The target is a YjbQ family protein from Thermoprotei.

Target sequence: MPNVLEIPMKGEYDVYDITHEISKYAKENNVQNGIIIVYSKDPLVRFITIEYDADLLLDFKKLLSEIAGDNRFLKASILSPSITIPVINGRLELGSFQQIVVLDLNEREGTRKICFLAVEY

Starting nanobody, numbered sequentially along the chain: QVQLVESGGGLVRTGGSLRLSCAASGSDFSDYAFKWYRQAPGLQREWIATIGRSGRPLYASSVEGRFTGSRENEETVYLYLNNLEPEDTAVYYCEVGPYGSPESYWGQGTQVTVSS

Backbone model:
Amino acid sequence: MPNVLEIPMKGEYDVYDITHEISKYAKENNVQNGIIIVYSKDPLVRFITIEYDADLLLDFKKLLSEIAGDNRFLKASILSPSITIPVINGRLELGSFQQIVVLDLNEREGTRKICFLAVEY
Amino acid sequence: QVQLVESGGGLVRTGGSLRLSCAASGSDFSDYAFKWYRQAPGLQREWIATIGRSGRPLYASSVEGRFTGSRENEETVYLYLNNLEPEDTAVYYCEVGPYGSPESYWGQGTQVTVSS
């Protein structure tokens, strides 16, 4: 069954590194070899794999505005509502300098719901 | 050749504090980001903090509020460890890499041990 994590976020392009919570979910569910699907039904909550570096994240936000202007739903349309993370021998298969980041495109602060689902081999 | 040296580890009681240092040499680091990781025995290495070229830190949720990163200059960063718990016992590593590149360099690590 999917686990649901509720994260208070500020809106206005707030970011949250969710990598630790994914690792915790994998450990609690004893996922050794498989995948973890992370997703949200909120149309303005999106996922990226990026280095959690304030300078890079600022550049990323500028890139979104260059591509899509002021339309938050257009920005959301070019980003993923879900992300899939392989687990091999109990470890997340992430590259160097990579974190799994939740991007909050909502205008106002609030609680965002992030869902986890494991599929084992 | 790029070299990183971590220092400042040691034995401290629960609730105590330490300051870790990472000193880089062998290049111009003005466009590099520094990262802190830790690894407890038998566990996967855990990212803790990134201190980018601007010096603005970001933290993993597991340490936010207790750990503070800072950048003294292009070559030196610190990690202040406060309110330490036995679960913080690990080897702490520094990694440095150029902005926007997968290239990176690692130090040898510094041991932090928190006694109850």

All structures here are predictions, and every effect on binding is computed from them rather than measured.

The first mutant is Y99W, in the binder's CDR3. Computed binding goes down, and the complex cannot be modelled reliably. Tyr99 lies against the target's Asp55 and Leu56 and hydrogen-bonds to its Asp59. Tryptophan is bulkier and lacks the hydroxyl, so it probably fits this spot poorly.

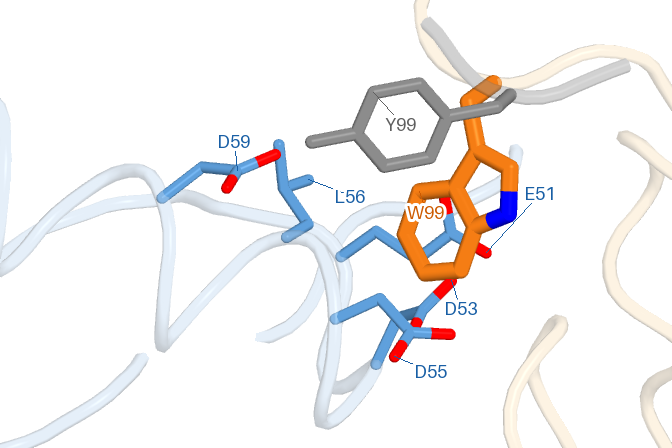
Y99W laid onto the baseline pose near target Asp55, Leu56 and Asp59, with the old side chain in gray, the new one in orange and target residues in blue. Only one of the repeated predictions is pictured each time, with dashes for its possible hydrogen bonds; the discussion ignores those that don't recur across predictions.

With E95L, also in CDR3, computed binding goes up. Both side chains touch the target's loop residue Phe97, but leucine likely makes a better neighbour for an aromatic ring than a carboxylate, which is costly to shield from water. The mutant becomes the baseline.

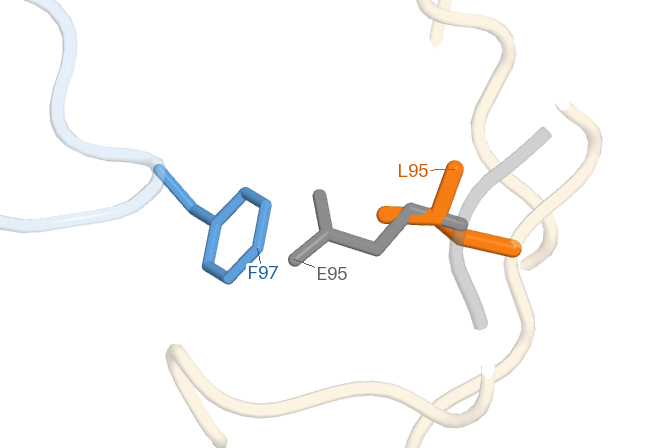
E95L beside target Phe97.

T50K, in CDR2, lowers computed binding. Thr50 rests against the target's Tyr52 and Asp53 and hydrogen-bonds to the Tyr52 backbone. Lysine gives these up to reach target Glu51 and hydrogen-bond to Gln99. Binder Lys35 loses its packing with Glu51, while Arg56 gains a salt bridge to target Asp55. The long side chain seems to disrupt a site suited to a small one.

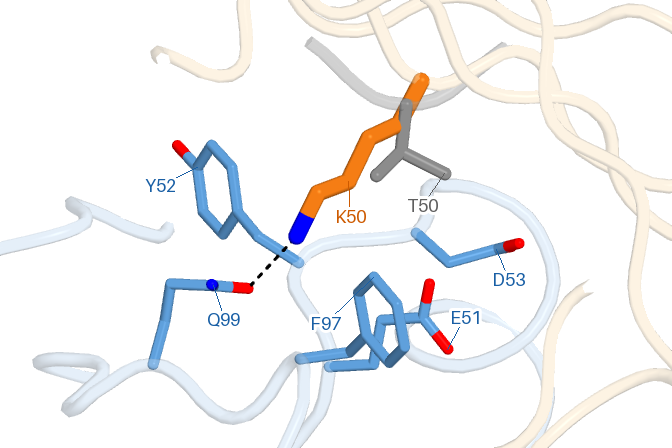
T50K among target Glu51, Tyr52, Asp53 and Gln99.

Next is R53N, in CDR2, and computed binding falls sharply, leaving no dependable model of the complex. Arg53 lies along the target's helical Asp55, hydrogen-bonds to it through the backbone and forms a salt bridge with Asp59. Asparagine presumably lacks the reach and charge for this acidic patch.

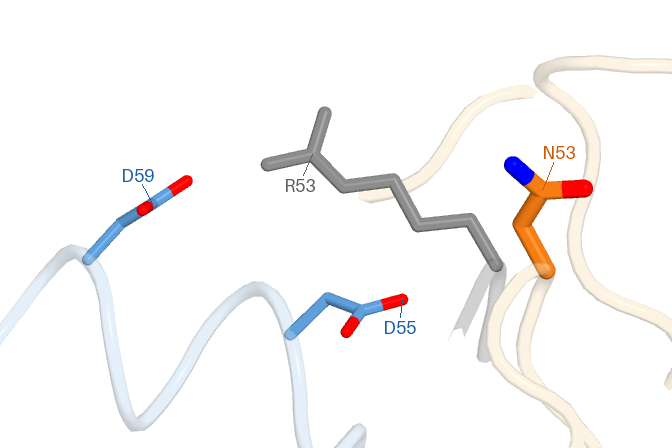
R53N near target Asp55 and Asp59.

For G52I, computed binding drops steeply and the binder's placement becomes uncertain. Gly52 in CDR2 only grazes the target's Asp53 and Asp55. Having no side chain may be what lets the loop approach so closely, and a branched isoleucine would crowd it.

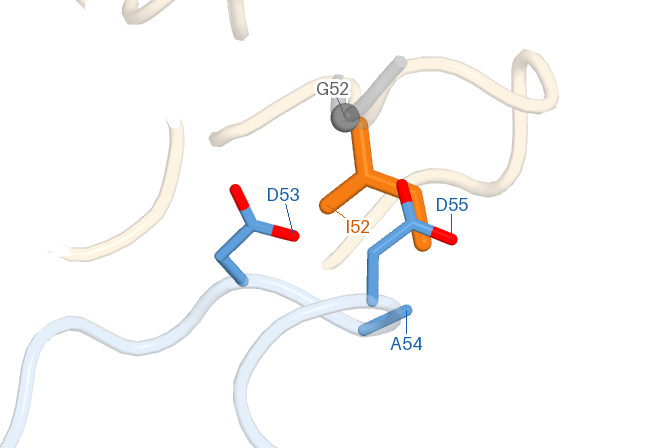
G52I laid onto the baseline pose by target Asp53, Ala54 and Asp55.

D31N, in CDR1, raises computed binding. Neither residue makes lasting contact with the target, and binder Arg56 loses touch with target Ala54, so the contacts do not explain the gain. Removing a negative charge may help near an acidic surface. The baseline is now D31N/E95L.

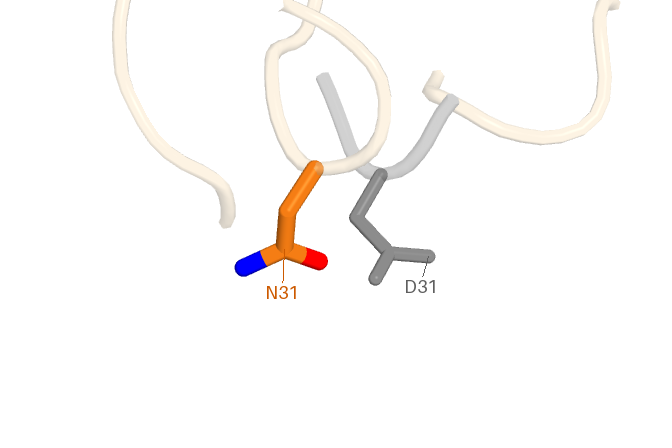
D31N, with no target residue close enough to be drawn.

A33S leaves computed binding about level. Ala33 in CDR1 just brushes the target's Asp53, and serine adds a hydrogen bond to it. That bond may only repay the cost of taking both polar groups out of water. The baseline keeps alanine.

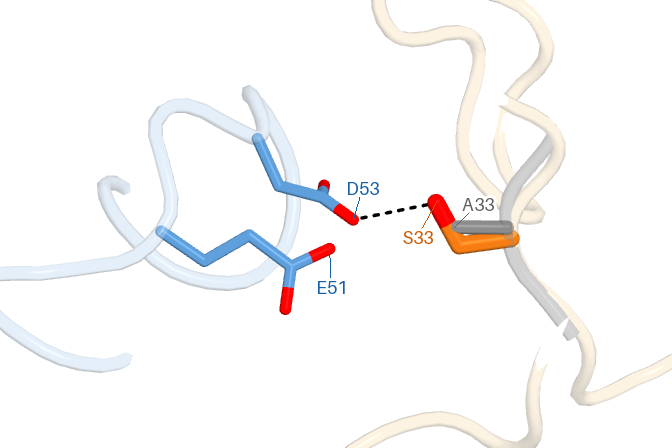
A33S near target Glu51 and Asp53.

With S104T, in CDR3, computed binding goes down. Threonine touches the target's Phe97, as serine does. Binder Thr50 regains its bond to the target's Tyr52 backbone and Arg56 returns to Ala54, but Tyr99 loses its hydrogen bond to target Asp59. The added methyl may nudge CDR3 out of position.

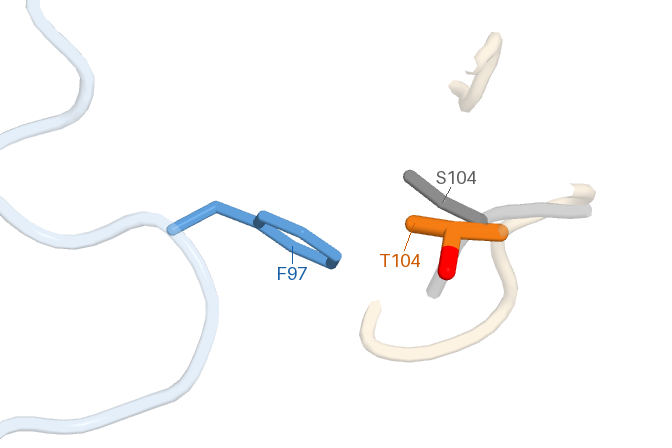
S104T beside target Phe97.

L95E restores the original glutamate, and computed binding goes down a long way. The residue still meets the target's Phe97, and framework Trp47 picks up contact with target Gln99. The contacts do not account for so large a drop, but its direction again suggests that Phe97 prefers a nonpolar partner here.

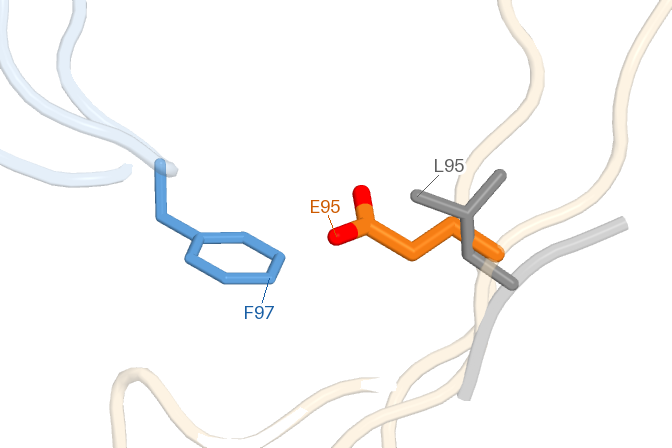
L95E beside target Phe97.

G52P brings a large fall in computed binding, with no trustworthy pose. Proline adds a ring where glycine skims the target's Asp53 and Asp55, and it restricts the backbone. As with isoleucine, lack of room is a plausible cause.

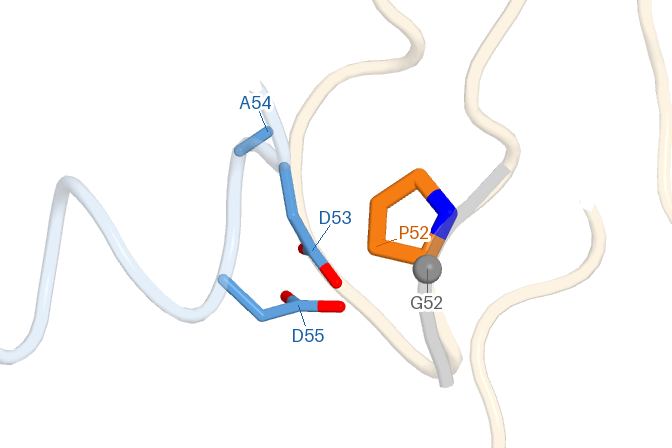
G52P laid onto the baseline pose by target Asp53, Ala54 and Asp55.

Under T50F, computed binding is much lower and the predicted arrangement is unreliable. In this baseline Thr50 sits against the target's Asp53. A phenyl ring is probably too large for the space, which agrees with the result for lysine.

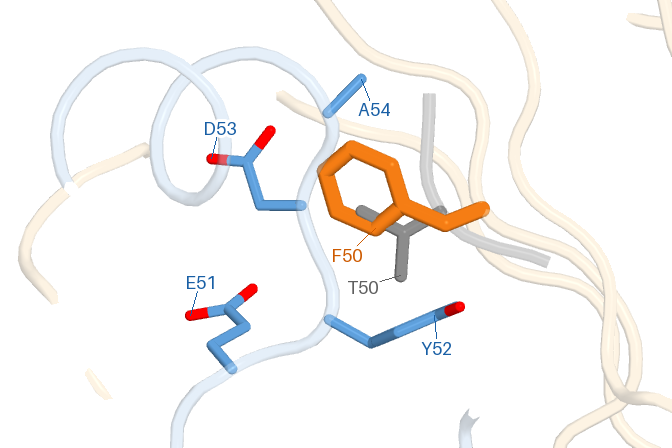
T50F near target Glu51, Tyr52, Asp53 and Ala54.

R53Y sends computed binding far down, and no convincing complex emerges. Tyrosine is long and can donate a hydrogen bond, but it cannot replace arginine's salt bridge to the target's Asp59. Size and polarity without charge appear insufficient.

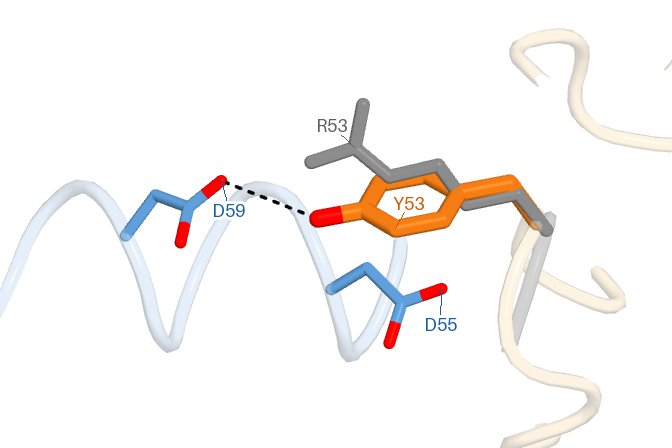
R53Y near target Asp55 and Asp59.

For Y99F, computed binding declines. Phenylalanine stays against the target's Leu56 but loses the contact with Asp55 and the hydrogen bond to Asp59. Since only the hydroxyl is removed, this group likely helps hold the ring among the acidic residues.

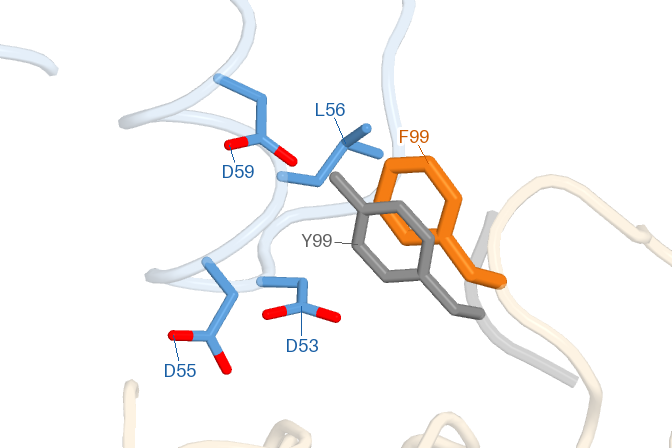
Y99F among target Asp53, Asp55, Leu56 and Asp59.

G100H, in CDR3, cuts computed binding heavily. Neither glycine nor histidine engages the target consistently. However, neighbouring Tyr99 loses its hold on target Asp55 and Asp59, while binder Gly52 gains a backbone hydrogen bond to target Asp53. Glycine may permit a loop shape that positions the tyrosine.

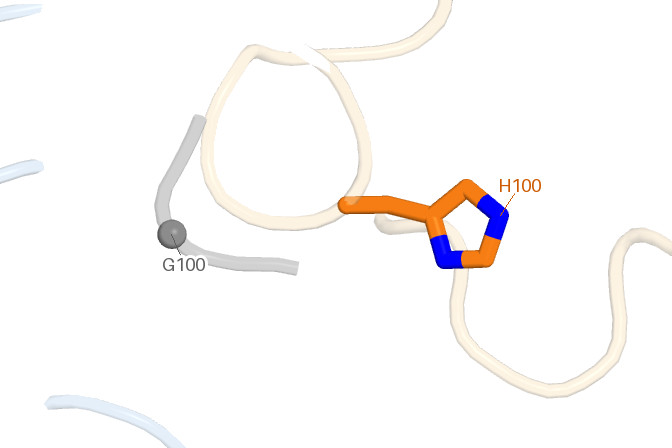
G100H, with the old binder laid onto the new pose and no target residue close enough to be drawn.

With R53L, computed binding goes down sharply. Leucine keeps the backbone hydrogen bond to the target's Asp55 but loses the packing there and the salt bridge to Asp59. New contacts from binder Trp47 to target Gln99, and from binder Tyr99 to the Asp55 backbone, do not compensate. Like asparagine and tyrosine, leucine is uncharged, which points to the salt bridge as important.

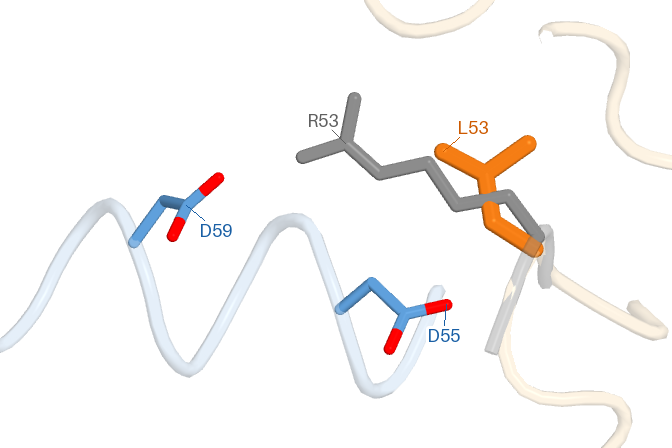
R53L near target Asp55 and Asp59.

G52K produces a steep loss of computed binding, and the pose is left in doubt. A positive charge might suit the target's Asp53 and Asp55, yet lysine fares as poorly as isoleucine and proline. The limit here seems to be space or backbone shape.

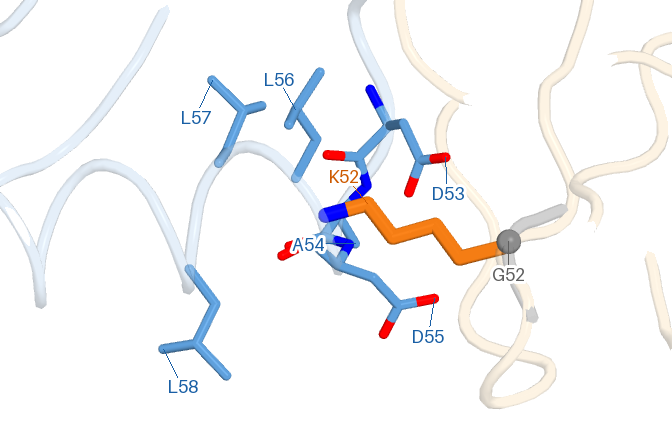
G52K laid onto the baseline pose near target Asp53, Ala54, Asp55 and Leu56.

G97R, in CDR3, moves computed binding up. Gly97 has no persistent target contact, whereas arginine forms a salt bridge with the target's Glu51 and lies against its Phe97. Binder Tyr99 leaves target Asp55, Leu56 and Asp59 and hydrogen-bonds to Asp53 instead. Arginine probably suits this site because it offers both a charge for the acid and a broad surface for the ring. The mutation is kept.

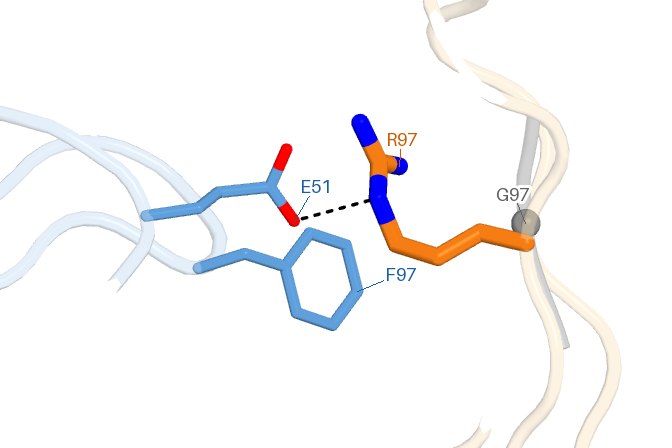
G97R beside target Glu51 and Phe97.

The best design is D31N/E95L/G97R, with a confidently modelled interface and computed binding far above the start.

Final sequence: QVQLVESGGGLVRTGGSLRLSCAASGSDFSNYAFKWYRQAPGLQREWIATIGRSGRPLYASSVEGRFTGSRENEETVYLYLNNLEPEDTAVYYCLVRPYGSPESYWGQGTQVTVSS

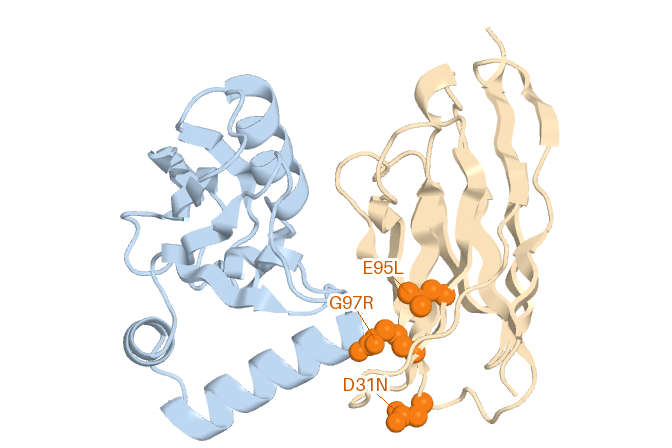
The final complex, with the target in pale blue, the binder in pale orange and the side chains that differ from the start as orange spheres.

Against this target, the predictions favor positive charge that reaches the acidic residues, together with nonpolar cover for Phe97. Binder Arg53 pairs with target Asp59, and binder Lys35 and Arg97 pair with Glu51. Around the target's Phe97, leucine is preferred to glutamate at binder position 95 and serine to threonine at 104, with Tyr37 and Trp106 also in contact. Binder position 99 favors tyrosine, whose hydroxyl can bond to an aspartate, and position 31 does better with asparagine than aspartate, although it makes no steady contact.

Other binder contacts are present but untested: Ser54 with target Asp55, Gln44 with Arg91, and Trp47, Arg56 and Leu58 along the target's Tyr52 to Ala54 stretch. The predictions argue against replacing Gly52 or Gly100, enlarging Thr50 or removing the charge of Arg53. Even a positive residue is disfavored where it appears to lack room, as at binder positions 50 and 52.